# A nanobody against a bacterial DUF433 domain-containing protein

The target, a bacterial DUF433 domain-containing protein or possibly one domain of it: MKLEDYFDFLSEDDIRIKGTRVGIETVLYDYIHRQRSPETIASTYPSLTLEQVYATILYYLHNKEAVSKYLSEWLEWGREVRKQQETDPSPLRQKLRKVKAEKTSQRRTA

The starting nanobody (VHH): QVQLQESGGGLVQAGGSLRLSCAASGSSIKGLLAGWYRQAPGKQREFVAISANDAALYAGSVKGRFTISRDNAKNTVYLQMNSLEPEDTAVYYCNVLQSGAEYWGQGTQVTVSA

The site is a helical, largely hydrophobic surface. On the target, Tyr54, Ala55, Ile57, Leu58 and Leu61 form a greasy stretch, with Leu50 and Glu51 at one end, His62 at the other, and the N-terminal Met1, Leu3 and Tyr6 alongside. The starting nanobody covers it with Leu32 and Leu33 of CDR1, framework Phe47, Ile50, Ala52, Ala55 and Leu57 of CDR2, and Leu97 of CDR3. Numbering runs sequentially along each chain, without any antibody scheme.

All structures and binding effects here are computed, not measured, and may be mistaken. Every mutation is in the nanobody, and each mutant is compared with the baseline, meaning the best design up to that point.

## CDR2 and CDR3 along the Tyr54 helix

With p.Ala55Asn/p.Ala56Trp, predicted binding is sharply reduced. In the baseline, the nanobody's Ala55 rests against target Leu58 and His62, while Ala56 only grazes Leu58 and Leu61. The mutant has no reliable docked position, so there are no new contacts to read. A polar amide beside leucine could be costly, as could an indole in place of a methyl group, but the two changes cannot be separated.

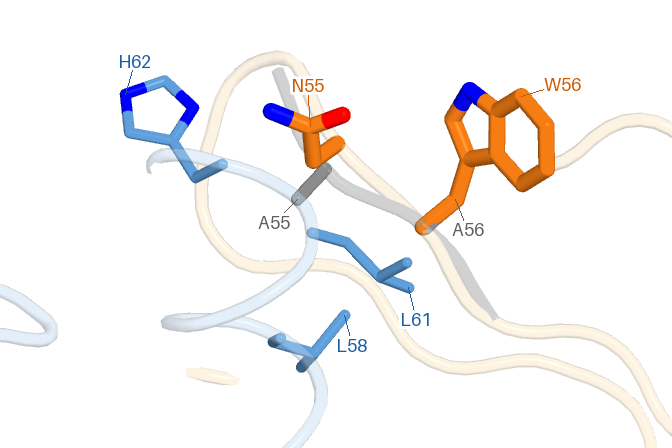
The p.Ala55Asn/p.Ala56Trp mutant laid onto the baseline pose by target Leu58, Leu61 and His62, with old side chains in gray, new ones in orange and target residues in blue. Throughout, dashed lines are the polar contacts of just the one model drawn; the discussion ignores those that don't recur across predictions.

The mutant p.Ile50Tyr underperforms in silico. The CDR2 isoleucine lies against target Tyr54 and Leu58, and with tyrosine the complex is no longer modelled with confidence. A long, rigid ring ending in a hydroxyl probably fits poorly where a compact aliphatic group sat.

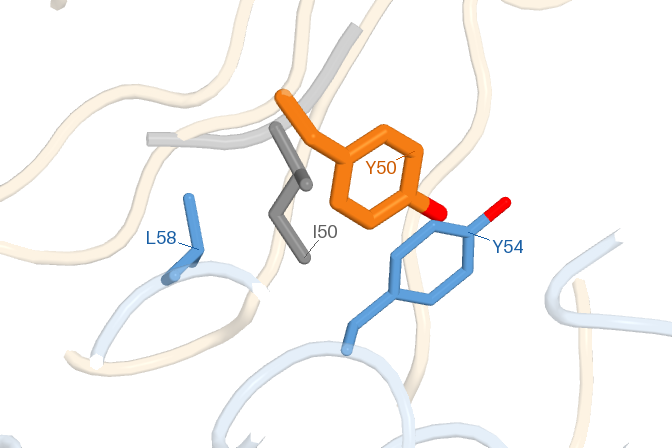
The p.Ile50Tyr site with target Tyr54 and Leu58.

In CDR3, p.Leu97Phe increases predicted affinity. Leucine reaches only target Glu51, whereas phenylalanine keeps that contact and extends to Leu50 and Tyr54. The broad ring plausibly covers more nonpolar surface, including the aliphatic part of the glutamate, and gives the tyrosine an aromatic partner. This mutant becomes the baseline.

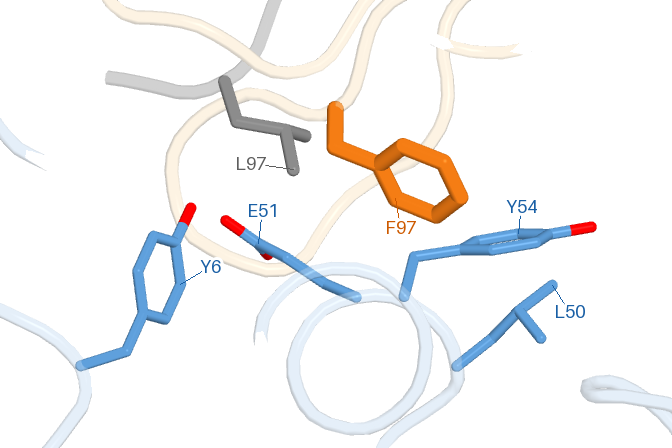
The p.Leu97Phe site among target Tyr6, Leu50, Glu51 and Tyr54.

Predicted binding is improved by p.Gly31Asp/p.Ala55Val. In CDR1, Gly31 only brushes target Met1, while Asp31 lies against it and forms a hydrogen bond between the two backbones. In CDR2, Val55 keeps alanine's contacts with target Leu58 and His62 and adds Leu61, as suits a slightly larger hydrophobic group on a leucine-rich surface. Either mutation could be responsible, and both are carried forward.

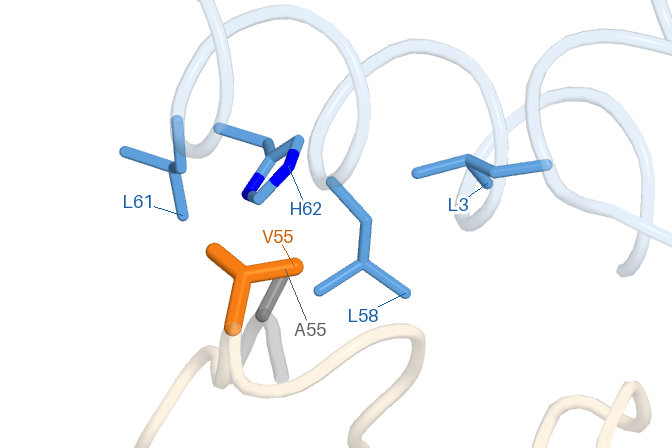
The p.Ala55Val site with target Leu3, Leu58, Leu61 and His62.

The p.Asn53Ser/p.Ala56Phe mutant is a poorer predicted binder. Neither asparagine nor serine at CDR2 position 53 holds a steady contact, and Phe56, for all its size, only skims target Leu58 and Leu61 as alanine does. The ring gains no evident packing, but the contacts do not explain the decline.

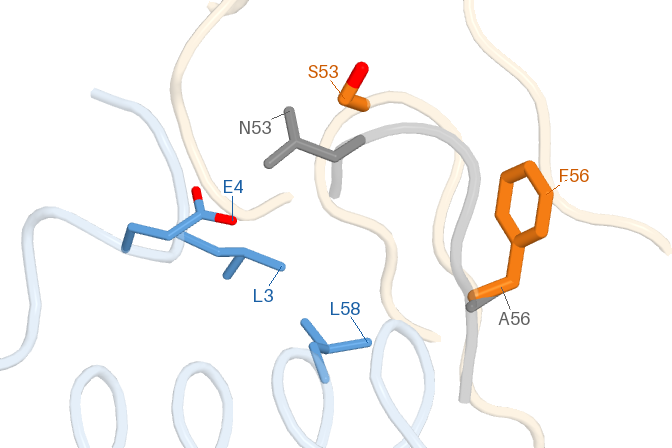
The p.Asn53Ser/p.Ala56Phe sites near target Leu3, Glu4 and Leu58.

Predicted affinity decreases steeply with p.Ile50Leu. The new leucine still meets target Tyr54 and Leu58, but the backbone hydrogen bond between nanobody Asp31 and target Met1 disappears. Moving the side-chain branch outward by one carbon may alter how the nanobody sits, although the contacts hardly account for so large an effect. Taken with the tyrosine result, this suggests that the position needs isoleucine's particular shape as well as its hydrophobicity.

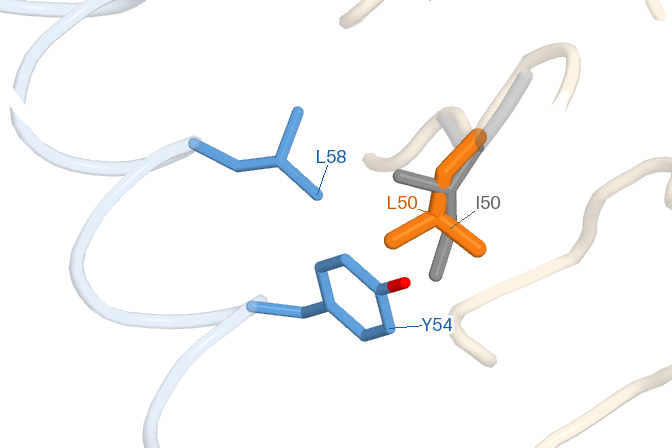
The p.Ile50Leu site against target Tyr54 and Leu58.

## CDR1 and the neighboring loops

The CDR1 mutant p.Leu33Tyr underperforms badly in silico. In the baseline, Leu33 is tucked against target Glu51, Tyr54 and Ala55, in the middle of the site, and the mutant cannot be placed with any certainty. My reading is that a leucine approaching a helix at an alanine has little spare room, so a longer, partly polar side chain could hold the surfaces apart.

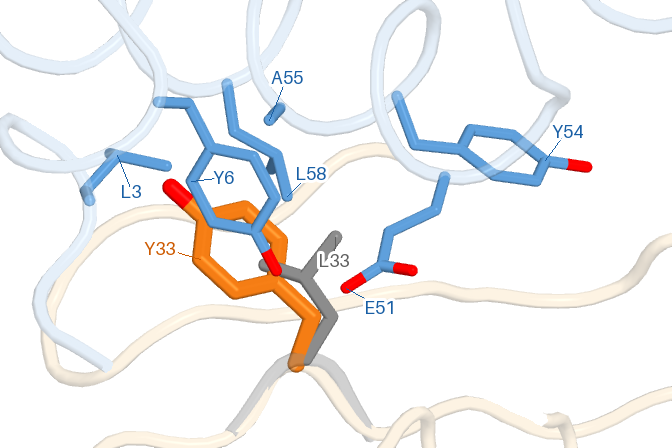
The p.Leu33Tyr mutant laid onto the baseline pose among target Leu3, Tyr6, Glu51, Tyr54, Ala55 and Leu58.

For p.Asn53Val, predicted binding is reduced. Valine reaches target His62, where asparagine has no stable partner, and the adjacent nanobody Asp54 gains a hydrogen bond to the same histidine. Meanwhile the nanobody's Asp31 loses its backbone bond to target Met1. The new contacts may not repay that loss, or a β-branched residue may be awkward in this part of the loop.

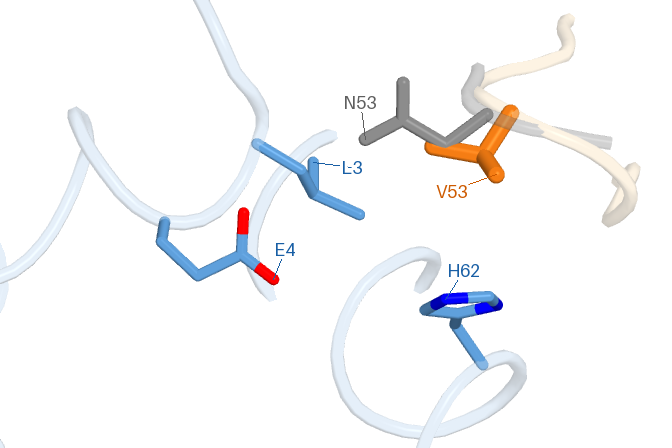
The p.Asn53Val site near target Leu3, Glu4 and His62.

The combination p.Leu57Gly/p.Phe97Val is a much poorer predicted binder. The nanobody's Leu57 normally spans target Tyr54, Ile57 and Leu61, and its Phe97 covers Glu51 and Tyr54. With one side chain removed and the other shortened, no dependable complex emerges. Both changes take hydrophobic surface away from target Tyr54, a likely cause, though this mutant cannot tell us how much each matters.

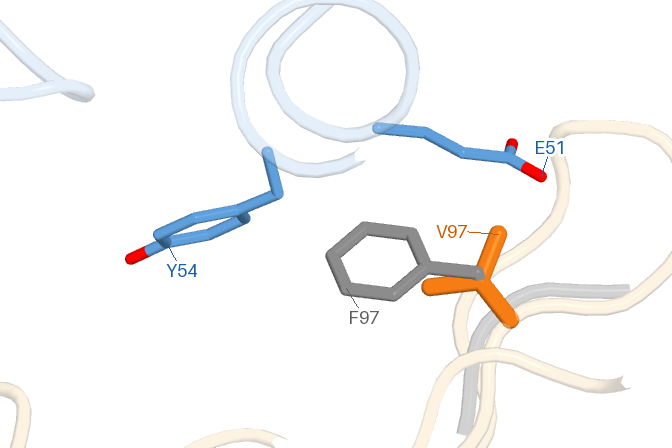
The p.Phe97Val site by target Glu51 and Tyr54, with the mutant laid onto the baseline pose.

With p.Asn53Asp, predicted binding is essentially unchanged. Aspartate, like the similarly shaped asparagine, makes no lasting contact with the target, so its charge can presumably stay in water. Elsewhere, nanobody Asp31 gains a hydrogen bond to the backbone of target Met1, without evident benefit. The baseline keeps Asn53.

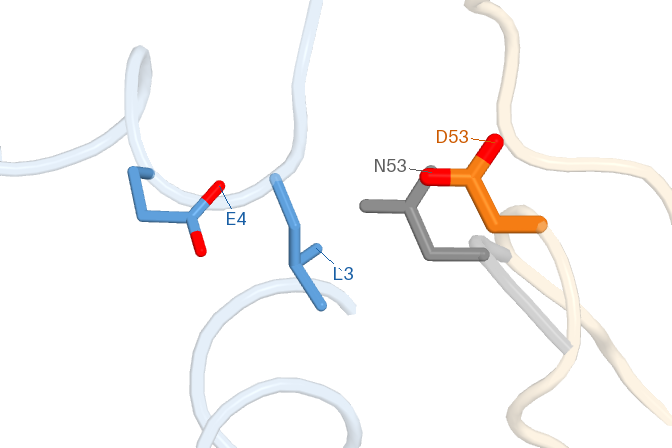
The p.Asn53Asp site near target Leu3 and Glu4.

## Around Tyr54, Glu51 and the target's N-terminus

On its own, p.Phe97Val greatly decreases predicted affinity. The baseline ring lies on target Glu51 and Tyr54, and valine yields no trustworthy binding geometry. Valine is hydrophobic too, so reach and surface area are probably what it lacks. This mutation could by itself account for the earlier result with p.Leu57Gly, leaving the cost of that glycine unknown.

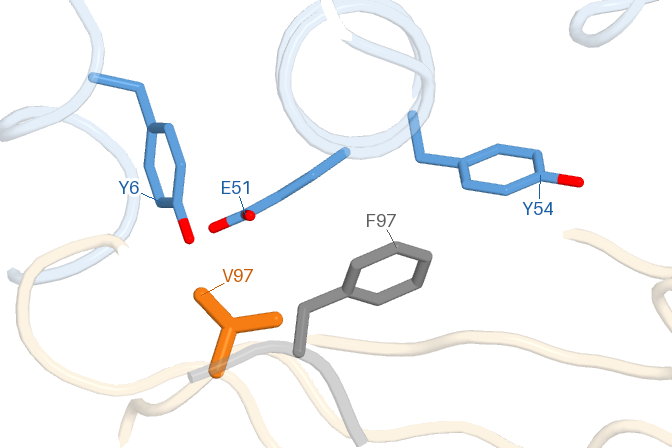
The p.Phe97Val site with target Tyr6, Glu51 and Tyr54.

The p.Asp31Asn/p.Leu57Trp mutant underperforms in silico. The nanobody docks differently: its residue 31 leaves target Met1, and as asparagine it contacts and hydrogen-bonds to Glu39 while its backbone bonds to Tyr54. Its residue 57 exchanges target Ile57 and Leu61 for Tyr6, Ala55 and Leu58, keeping Tyr54. The bulky indole may favor another part of the hydrophobic surface, but neither mutation is isolated, and the new contacts belong to a rearranged complex.

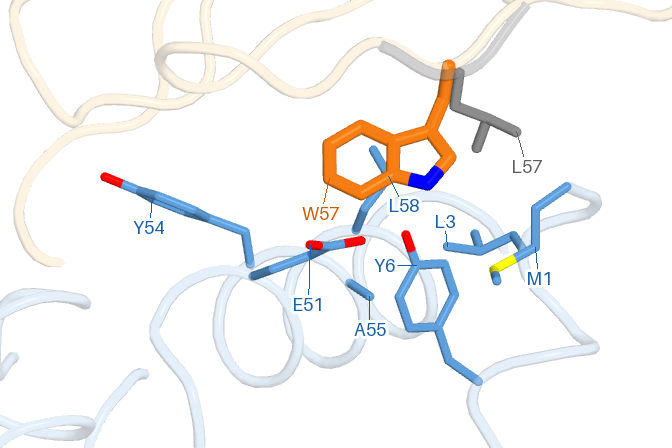
The p.Leu57Trp site with target Met1, Leu3, Tyr6, Glu51, Tyr54, Ala55 and Leu58, the baseline nanobody being laid onto the new pose.

Predicted binding is strongly reduced by p.Ala52Gln/p.Ala56Trp. In the baseline, CDR2 Ala52 touches target Leu3 and Ala56 sits at the fringe of Leu58 and Leu61, while the mutant's placement is too uncertain to interpret. Glutamine brings a polar group toward a leucine, and both mutants containing Trp56 fare very poorly. That casts suspicion on the tryptophan, although it never appears alone.

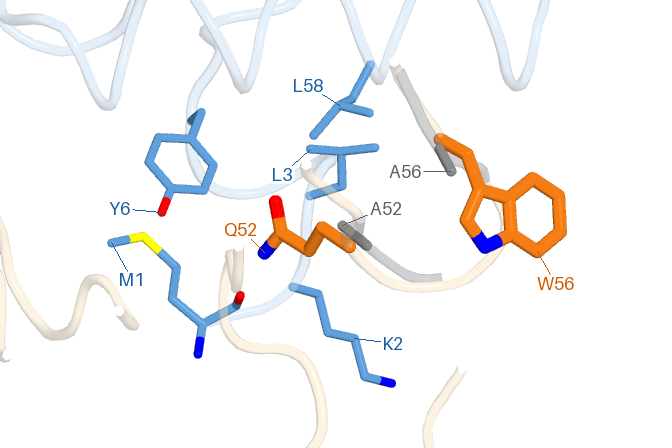
The p.Ala52Gln/p.Ala56Trp mutant laid onto the baseline pose near target Met1, Lys2, Leu3, Tyr6 and Leu58.

A far poorer predicted binder results from p.Phe97Thr. The ring that covers target Glu51 and Tyr54 is gone, and the model settles on no convincing complex. Threonine is about as short as valine, and its hydroxyl, though able in principle to bond to a glutamate, apparently cannot substitute for the lost surface.

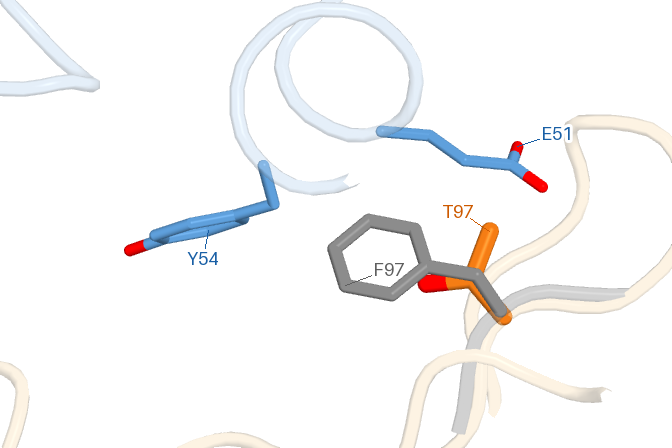
The p.Phe97Thr mutant laid onto the baseline pose beside target Glu51 and Tyr54.

Predicted affinity decreases markedly with p.Asp31Asn/p.Phe97Leu. The nanobody's Asn31 stays against target Met1 but lacks the backbone hydrogen bond, and Leu97 keeps target Glu51 but loses Tyr54. A new bond from the backbone of nanobody Ser99 to Glu51 does not compensate. The result agrees with the earlier advantage of phenylalanine over leucine, though Asn31 may share responsibility.

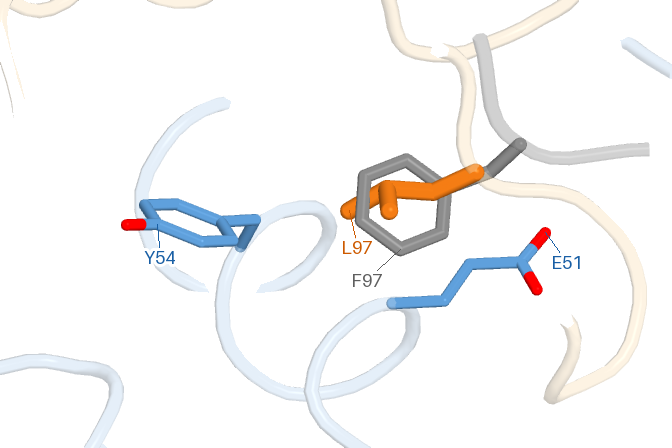
The p.Phe97Leu site with target Glu51 and Tyr54.

## The rim near Leu50 and Leu3

The CDR3 mutant p.Glu102Gln outperforms the baseline in silico. Glutamate has no persistent contact, and glutamine only brushes target Leu50, which seems too little to explain the gain. Removing a negative charge may ease repulsion from target Glu51 or lower the cost of approaching a nonpolar surface. The mutation joins the baseline.

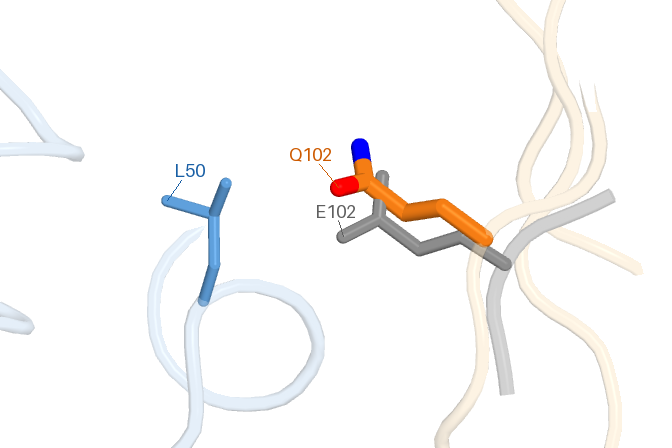
The p.Glu102Gln site beside target Leu50.

Predicted binding is about the same with p.Ala52Phe. The phenylalanine keeps alanine's contact with target Leu3 and adds Lys2, while nanobody Leu33 loses touch with target Ala55. There appears to be room for a ring at this edge, with any gain perhaps offset nearer the center. The baseline retains Ala52.

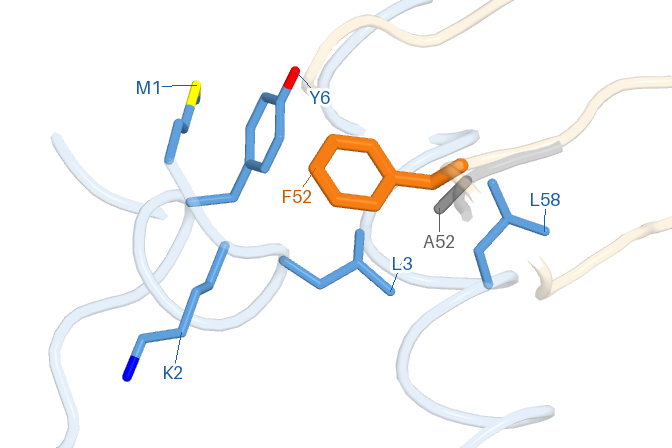
The p.Ala52Phe site among target Met1, Lys2, Leu3, Tyr6 and Leu58.

## What this surface asks of a binder

The best design carries p.Gly31Asp/p.Ala55Val/p.Leu97Phe/p.Glu102Gln, and is a far better predicted binder than the starting nanobody: QVQLQESGGGLVQAGGSLRLSCAASGSSIKDLLAGWYRQAPGKQREFVAISANDVALYAGSVKGRFTISRDNAKNTVYLQMNSLEPEDTAVYYCNVFQSGAQYWGQGTQVTVSA

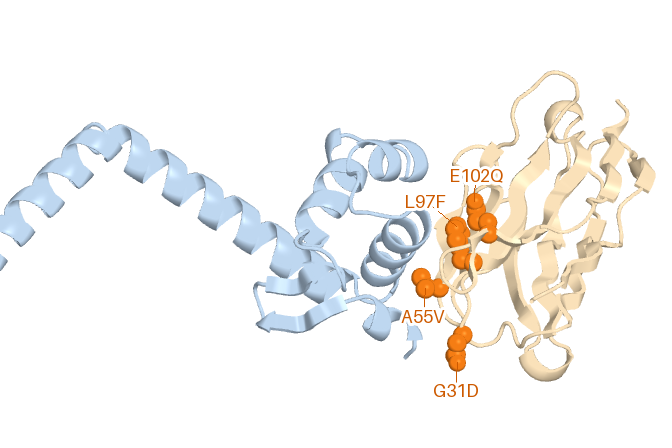
The whole final complex, with the target in pale blue, the nanobody in pale orange and side chains that differ from the start as orange spheres.

The confidently modelled final interface centers on target Tyr54, surrounded by the nanobody's Leu33, Phe47, Ile50, Leu57 and Phe97. Nanobody Val55 covers target Leu58, Leu61 and His62, and Ala52 meets target Leu3. Hydrogen bonds run from framework Tyr37 to target Glu39 and Tyr54, and from the CDR3 Gly100 backbone to target Glu51. Neither Asp31 nor Gln102 appears among these final contacts, so their roles remain uncertain.

The predictions favor closely fitted hydrophobic side chains around that tyrosine: in the nanobody, leucine at 33, isoleucine at 50 and phenylalanine at 97. They also favor Val55 together with Asp31, and neutral glutamine over glutamate at 102. Leu57 and a small residue at 56 are sensible to keep, although the evidence comes only from paired mutations. The margins allow more freedom, with alanine or phenylalanine at 52 and asparagine or aspartate at 53.

The predictions argue against tyrosine at nanobody positions 33 or 50, even the conservative leucine at 50, valine at 53, and short side chains at 97. Added bulk pays where it reaches the surface around target Tyr54 from position 97, whereas extra contacts at the rim do not reliably improve predicted binding.